# Nanobody binder to a dual specificity phosphatase family protein from Chloroflexota

The target is a dual specificity protein phosphatase family protein from Chloroflexota; the sequence used may be a single domain of it. Enzymes of this family typically remove phosphate from tyrosine as well as serine or threonine residues. The binder is a nanobody of 121 residues. All structures here, and all effects on binding, are outputs of structure prediction; no laboratory test stands behind any of them.

Target sequence: MCAKGQNLLAWVEERLYAAGGEHIPATWADFADSTGIGAILHLSGGGPEPFLGPTPRRFLWLRVEDEKLAGMEDRRLAAEFIHASLEAGEKVLLHSTEGRHRTRWAYVAYGLYVGRKLSRVLREAAEKPWLAPYHTDRDLWRAFQEHSKAVRLN

Starting binder sequence: QVQLVESGGGSVQAGGSLRLSCAASGVSVSNLFMGWFRQAPGKQREFVAAIEPGGGSTYYADSVKGRFTITRDNAKNTMYLQMDSLKPEDTAVYYCNADDEEDEDDDSDYWGQGTQVTVSS

Computed backbone of the complex, before any changes:
Amino acid sequence: MCAKGQNLLAWVEERLYAAGGEHIPATWADFADSTGIGAILHLSGGGPEPFLGPTPRRFLWLRVEDEKLAGMEDRRLAAEFIHASLEAGEKVLLHSTEGRHRTRWAYVAYGLYVGRKLSRVLREAAEKPWLAPYHTDRDLWRAFQEHSKAVRLN
Amino acid sequence: QVQLVESGGGSVQAGGSLRLSCAASGVSVSNLFMGWFRQAPGKQREFVAAIEPGGGSTYYADSVKGRFTITRDNAKNTMYLQMDSLKPEDTAVYYCNADDEEDEDDDSDYWGQGTQVTVSS
Repeated sequence: MCAKGQNLLAWVEERLYAAGGEHIPATWADFADSTGIGAILHLSGGGPEPFLGPTPRRFLWLRVEDEKLAGMEDRRLAAEFIHASLEAGEKVLLHSTEGRHRTRWAYVAYGLYVGRKLSRVLREAAEKPWLAPYHTDRDLWRAFQEHSKAVRLN
Repeated sequence: QVQLVESGGGSVQAGGSLRLSCAASGVSVSNLFMGWFRQAPGKQREFVAAIEPGGGSTYYADSVKGRFTITRDNAKNTMYLQMDSLKPEDTAVYYCNADDEEDEDDDSDYWGQGTQVTVSS
């Protein structure tokens, strides 16, 4: 056991999960077998840890240390990855160091990308398994929402 | 039932001005998040400007900040885009969009048919 204490795999919505901790990359084979998760969005400022194998069927690493520094492209890539993985029938893990702030950022990006209302998605990000106020820049999300509308109609 | 109709497009020389209108029917614009998008030939559609319900905050694409102004007239049930200092790069079909954020239906936004703006050198 590489970590002490309790790390929770949080259910966000159907087939979408959030977690933190270094144990998931280190024990990926067992984790994947027990959960059935095949897609990982890995949110880390440093390099990704190797996921010991079998490799995830779908994997994206985004270098996101501070959500205020993440641009429009990072938000789009996160959202597109989540959506495409769910459409492919995978269970998706949103993974960051602590599984709290950046996993909520990814959830909000996904919700806006698929056309959910900003007020709803921000409320859900505070009410989902995180159960904590989500302090975020609403104007940056408005900008992303509007750009998502433009792209979605192609 | 809900319709958005753009007007005010046309041809103008660089440096000129145009004012676009988006008249709504079947819904009150005062409660809507509204905006303008544009699509130039051979390019992806892009965001131009937006305005929150109730005369709230406005947002602009970097390429139009300081030159374009979005406003709403609740009495006329119409949104406007004032376009000043026009450049050839502003040539596009302009679309208005409206979204009722209180409606939880993901398919609740509405689009106009577009109006052509052409800016010549």

Residues are numbered sequentially along each chain, so nanobody positions do not follow an antibody numbering scheme.

In the starting model, the binder sits on a strongly basic part of the target: the loop residues G115, R116, K117 and R152, and helix residues including R120, R142 and K149. The acidic residues D139 and E146 interrupt the positive charge. The binder's CDR3 is very acidic. Its D99 forms salt bridges with target K117 and K149, E101 pairs with R142, D106 pairs with R120, and N97 hydrogen-bonds to K149. From CDR2, E52 also pairs with R142, while Y59 lies against D139 and R142. F33 in CDR1 covers R142 and E146, and framework residues F37 and F47 add aromatic surface around E146, with F37 reaching K149 and A150 too. This design is the first reference.

## 1. Y59Q

The edit swaps the CDR2 tyrosine for glutamine. The Y59Q mutant's affinity for the target is estimated to be lower than the reference's, so the reference stays. Y59 rests on target D139 and R142. The model gives no dependable placement for Q59, so its new contacts cannot be read. Glutamine is polar but has no aromatic ring, and losing that flat surface beside R142 probably costs binding.

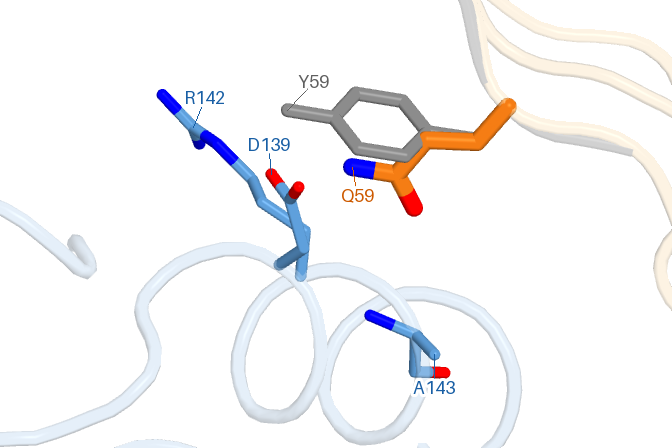
Y59Q near target residues D139, R142 and A143, with the old side chain in gray, the new one in orange, the target in blue, and the mutant laid onto the earlier pose. Each close-up shows one of several predicted models, with close polar atoms joined by dashes; the description keeps to bonds found in a majority of the models.

## 2. F33I/D99L/D103G

Three edits arrive together: F33I in CDR1, and D99L and D103G in CDR3. What they produce, where the target is concerned, is predicted to be weaker binding, and the reference is kept. F33 covers target R142 and E146, D99 holds salt bridges with K117 and K149, and D103 is only loosely near K117. None of the replacements is placed reliably. Leucine cannot form the salt bridges of D99, which may explain part of the loss, but the trial cannot divide the blame among the three edits.

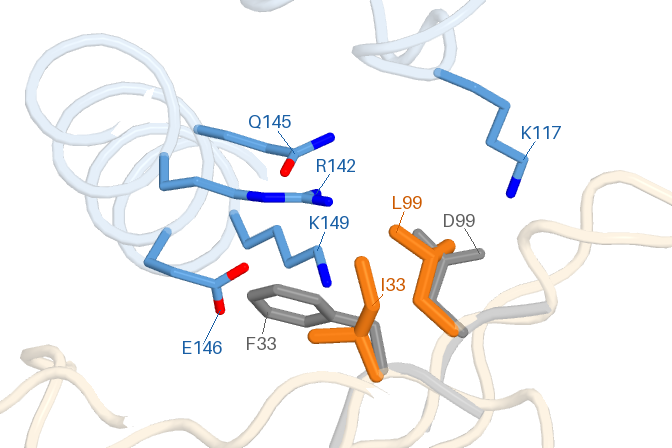
F33I and D99L near target residues K117, R142, Q145, E146 and K149, with the mutant laid onto the earlier pose.

## 3. D106E

This edit lengthens an acidic CDR3 side chain by one carbon and keeps its charge. Flagging D106E: probably indistinguishable from the reference, which is retained. D106 forms a salt bridge with target R120, whereas E106 makes no lasting contact with the target. Losing that pair at no predicted cost suggests that it contributes little to binding.

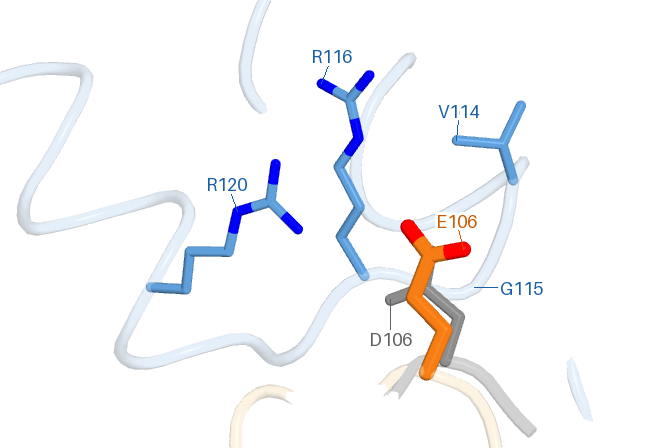
D106E near target residues V114, G115, R116 and R120.

## 4. D109E

The same kind of swap, aspartate to glutamate, is made near the end of CDR3. The D109E mutant's affinity is estimated to be lower than the reference's, and the edit is dropped. D109 has only loose contact with target K149 and R152, and E109 has no trustworthy position. The charge is unchanged, so charge alone does not account for the result. The longer side chain may fit less well, but the contacts do not settle it.

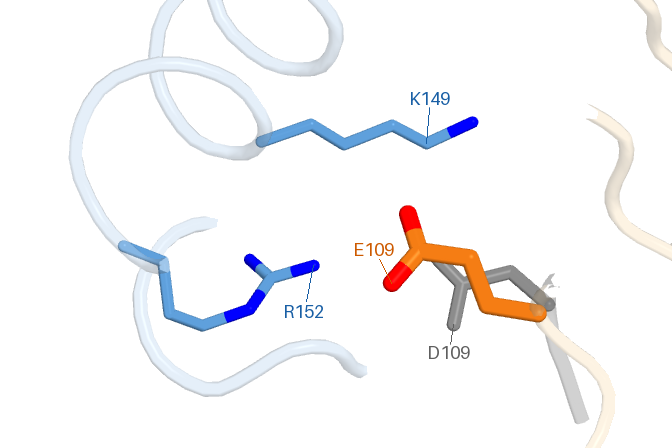
D109E near target residues K149 and R152, with the mutant laid onto the earlier pose.

## 5. N97W

A small polar residue at the start of CDR3 becomes a large aromatic one. What N97W produces, where the target is concerned, is predicted to be weaker binding, so the reference does not change. N97 hydrogen-bonds to target K149; the model does not place W97 with any certainty. Tryptophan is much bulkier than asparagine, and there is probably too little room for it here.

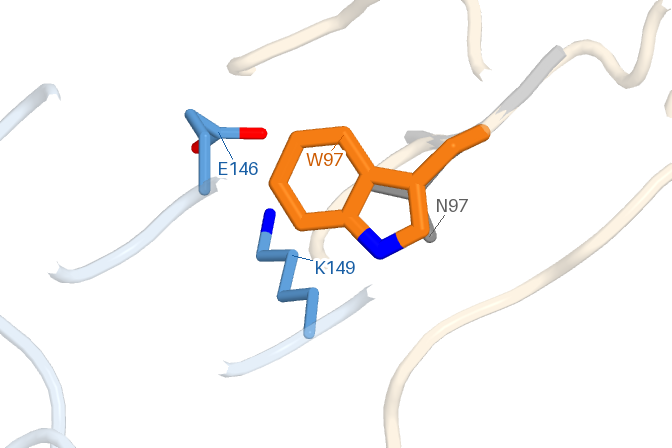
N97W near target residues E146 and K149, with the mutant laid onto the earlier pose.

## 6. E52F

This edit replaces a CDR2 acid with an uncharged aromatic residue. Flagging E52F: probably looser than the reference, which stays in place. E52 forms a salt bridge with target R142, and the pose of F52 is too uncertain to interpret. Phenylalanine has no charge to offer the arginine, which is the likeliest reason for the drop.

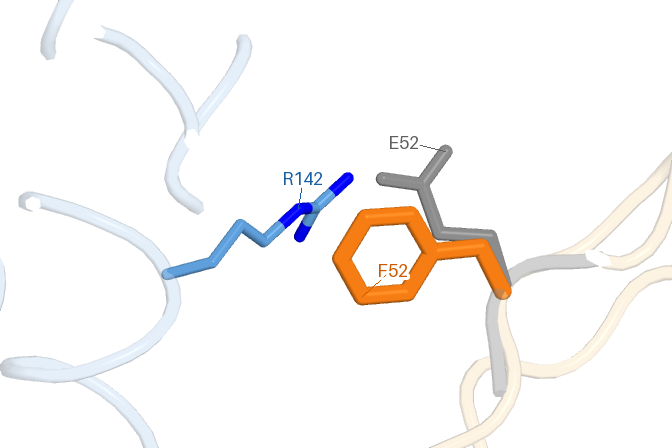
E52F near target residue R142, with the mutant laid onto the earlier pose.

## 7. A50P

A small CDR2 residue becomes proline. The A50P mutant's affinity for the target is estimated to be lower than the reference's, and the edit is not kept. A50 has only marginal contact with target E146, and P50 cannot be placed with confidence. So little contact does not explain the loss. Proline's rigid ring may instead disturb the shape of CDR2.

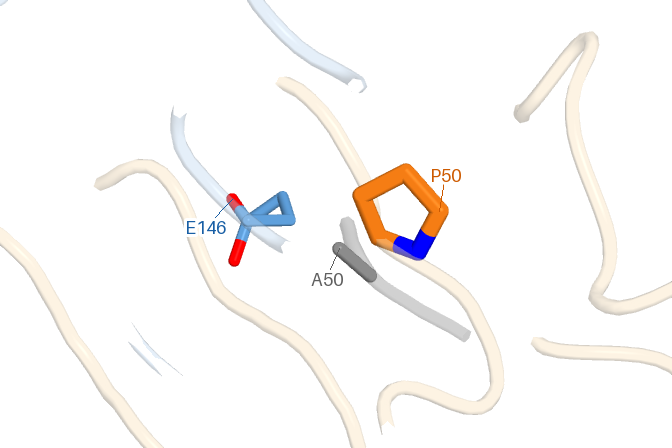
A50P near target residue E146.

## 8. E102S/D103N/D105L

Three acidic CDR3 residues change at once, to serine, asparagine and leucine. What the set produces, where the target is concerned, is predicted to be tighter binding, and this mutant becomes the new reference. None of the three gains a firm contact: S102, like E102, has none, N103 stays loosely near target K117, and L105 loses the slight contact D105 had there. Elsewhere, the binder's R45 now hydrogen-bonds to the backbone of target K149, while E52 comes close to D139, a pairing of like charges. Removing three negative charges may ease repulsion within the crowded loop, but the edits were not tested separately.

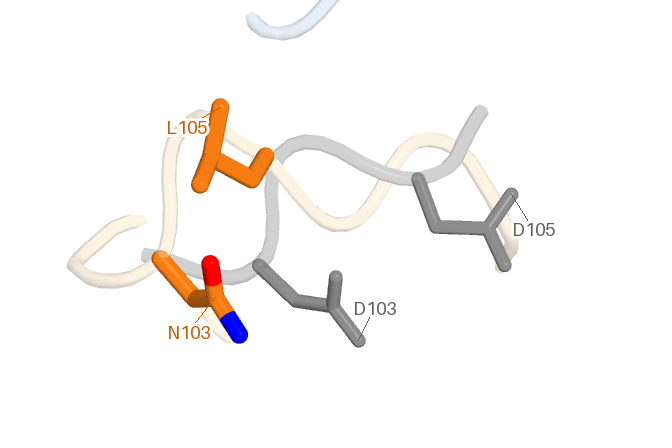
D103N and D105L, with no target residue close enough to be drawn.

## 9. Y59Q

The CDR2 tyrosine-to-glutamine edit returns, now on the new reference. Flagging Y59Q: probably much looser than the reference, which is kept. Here Y59 lies against target R142 alone, and Q59 again has no dependable pose. The loss of the aromatic ring remains the simplest explanation, and the predicted penalty is larger than in the first trial.

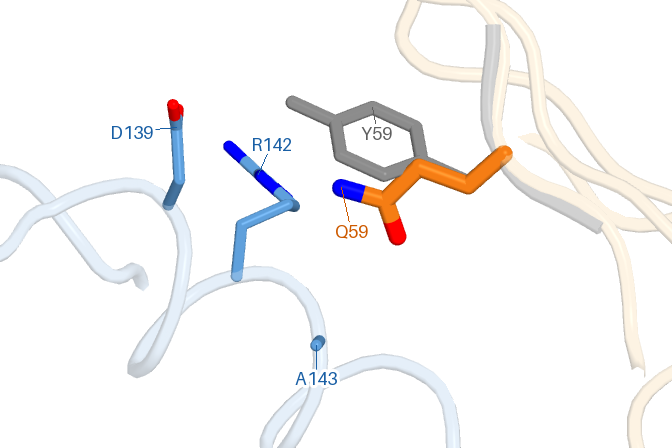
Y59Q near target residues D139, R142 and A143.

## 10. D99G

This edit removes the whole side chain of D99 in CDR3. The D99G mutant's affinity is estimated to be far lower than the reference's, so the edit is discarded. D99 lies against target K117 and forms salt bridges with both K117 and K149. Glycine has no side chain to replace them, and its position is uncertain. The loss of a negative charge between two lysines probably accounts for much of the drop.

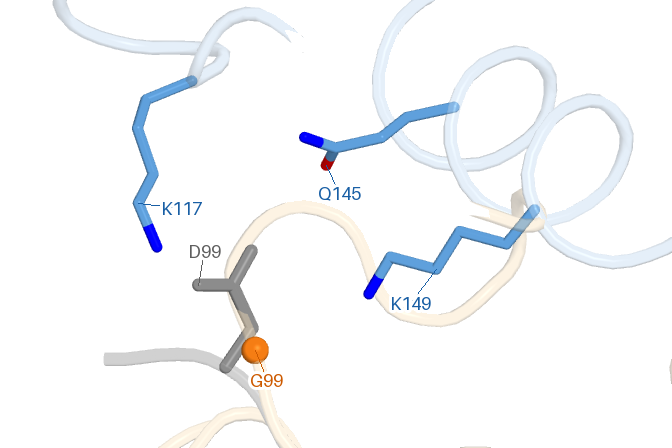
D99G near target residues K117, Q145 and K149, with the mutant laid onto the earlier pose.

## 11. D106P

At position 106 of CDR3, aspartate gives way to proline. What D106P produces, where the target is concerned, is predicted to be tighter binding, and the mutant becomes the reference. The backbone of D106 hydrogen-bonds to target K117 in the previous reference; P106 gives that up for light contact with V114, G115, R116 and R120. Around it, E101 gains a salt bridge with R138, the backbone of N103 hydrogen-bonds to K117, and D107 pairs backbone to backbone with G115. Proline's rigidity may favor this loop shape, and the acid at 106 again looks dispensable, as it did with D106E.

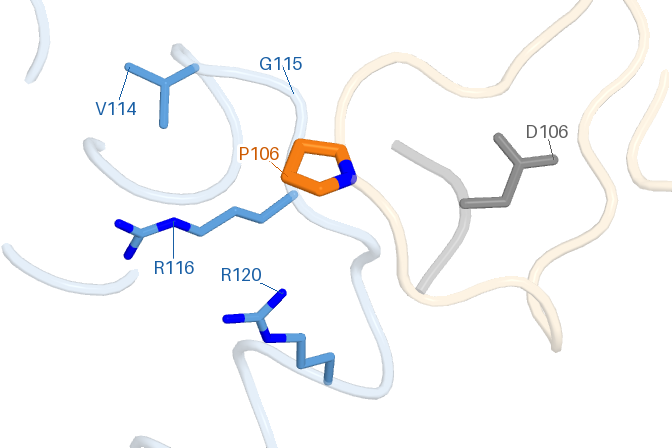
D106P near target residues V114, G115, R116 and R120, with the old binder laid onto the new pose.

## 12. Y59Q

The same CDR2 edit is made on the latest reference. Flagging Y59Q: probably far looser than the reference, which remains. Y59 now hydrogen-bonds to target D139 as well as lying against D139 and R142, while Q59 is once more poorly defined. Glutamine could in principle hydrogen-bond too, so the missing aromatic surface is the likelier cause.

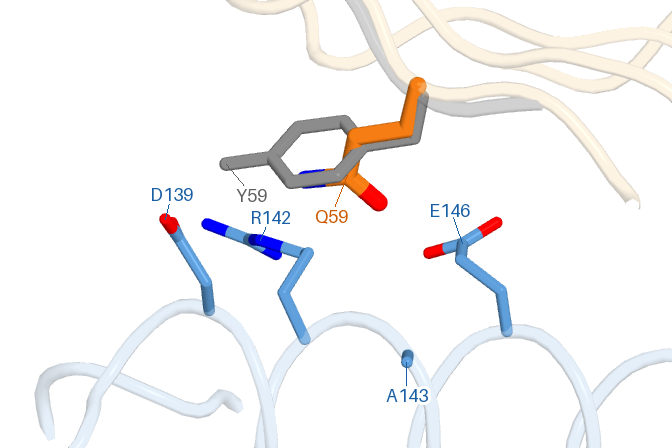
Y59Q near target residues D139, R142, A143 and E146, with the mutant laid onto the earlier pose.

## 13. D107L

An acidic CDR3 residue becomes a greasy one. The D107L mutant's affinity for the target is estimated to be higher than the reference's, and it takes over as the reference. D107 pairs backbone to backbone with target G115 and forms a salt bridge with R152. L107 keeps the backbone pairing and replaces the salt bridge with nonpolar contact against G115 and R152. The salt bridge between E101 and R138 also disappears. Nonpolar contact at 107 seems to be worth more than the charge pairs lost.

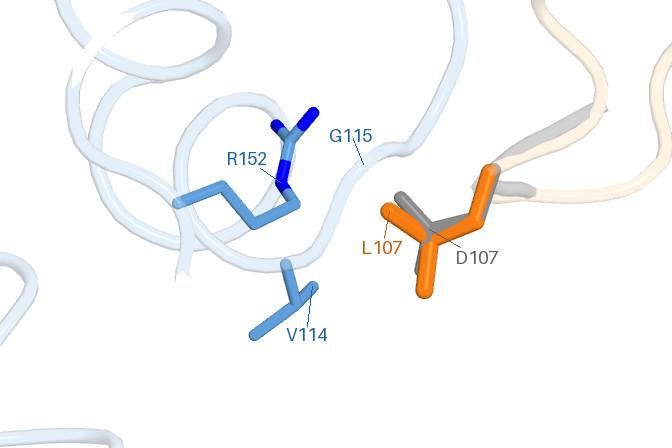
D107L near target residues V114, G115 and R152.

## 14. D100S

This edit trades a CDR3 acid for a small, neutral polar residue. What D100S produces, where the target is concerned, is predicted to be far weaker binding, so the reference stands. The backbone of D100 hydrogen-bonds to target K117, and S100 has no reliable pose. Serine has a backbone too, so that contact alone does not explain the size of the loss. The missing negative charge near K117 may matter.

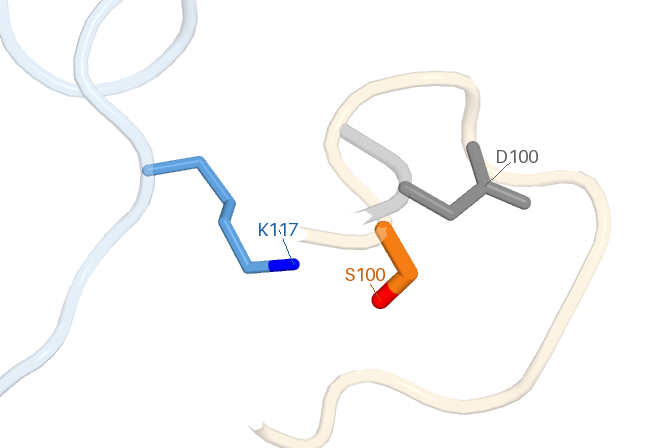
D100S near target residue K117, with the mutant laid onto the earlier pose.

## 15. G54S

A CDR2 glycine becomes serine. Flagging G54S: probably indistinguishable from the reference, which is unchanged. Neither G54 nor S54 makes a lasting contact with the target, so a small change here has little to disturb.

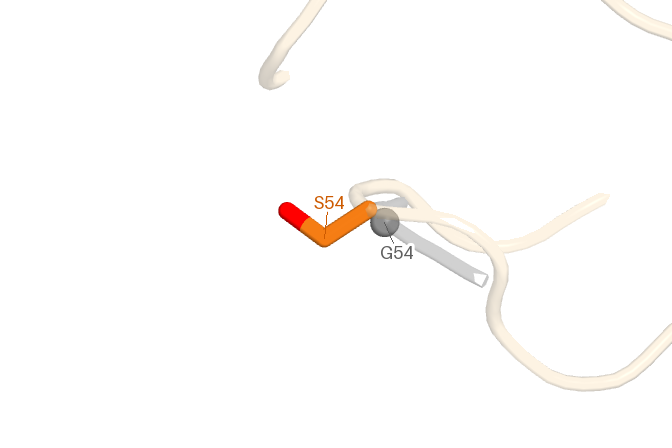
G54S, with no target residue close enough to be drawn.

## 16. E104D/L105N/L107D

Three CDR3 edits are combined: E104D shortens an acid, while L105N and L107D replace leucines with polar residues. The mutant's affinity is estimated to be far lower than the reference's, and none of the edits is kept. E104 lies against target R120, hydrogen-bonds to it through its backbone, and forms a salt bridge with R123. L105 is only loosely near K117, and L107 covers G115 and R152. All three replacements are poorly placed. The shorter D104 may not reach R123 as well, and L107D undoes a favorable edit, but the separate contributions are unknown.

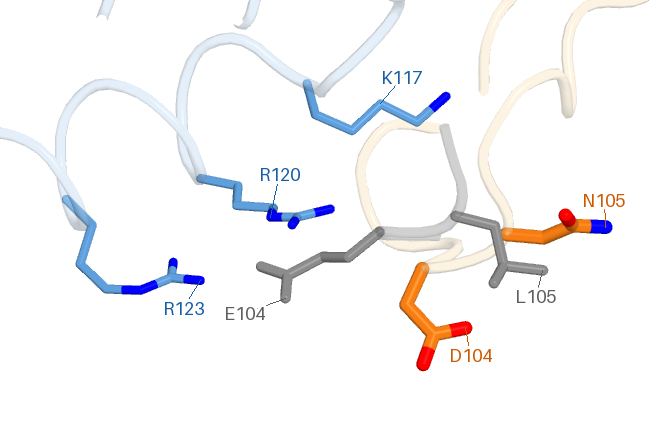
E104D and L105N near target residues K117, R120 and R123.

## The final design

The best design overall is the D107L mutant, which carries E102S/D103N/D105L, D106P and D107L. It is predicted to bind far more tightly than the starting design, and its modelled interface is held with moderate confidence.

Final binder sequence: QVQLVESGGGSVQAGGSLRLSCAASGVSVSNLFMGWFRQAPGKQREFVAAIEPGGGSTYYADSVKGRFTITRDNAKNTMYLQMDSLKPEDTAVYYCNADDESNELPLSDYWGQGTQVTVSS

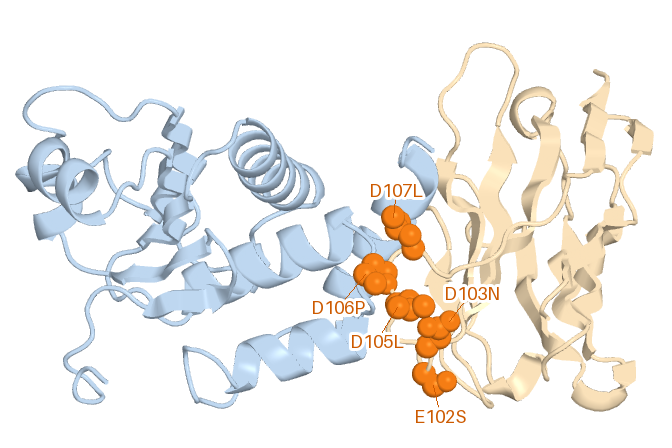
The whole final complex, with the target in pale blue, the binder in pale orange, and the side chains that differ from the start shown as orange spheres.

## What this target wants from a binder

The predictions favor acids placed precisely against the basic surface, not negative charge everywhere. D99 between target K117 and K149 and E52 opposite R142 look worth keeping, and D100 near K117 is also sensitive. E101, modelled with R142, and E104, with R120 and R123, appear to belong to the same network, although E101 was never varied and E104 changed only alongside other edits.

Position 59 favors an aromatic residue: glutamine is predicted to be worse against all three references. F33, F37 and F47 supply similar surface around E146, but only F33 was changed, and never alone. Position 97 favors a small polar side chain over tryptophan.

The far end of CDR3 behaves differently. Position 106 tolerates glutamate and favors proline, and position 107 favors leucine beside G115 and R152. Fewer acids at 102, 103 and 105 are favored as a set, without showing which change matters. The things to avoid are neutral replacements at 52, 99 and 100, proline at 50, and the assumption that one acid can stand in for another, since D109E is predicted to weaken binding.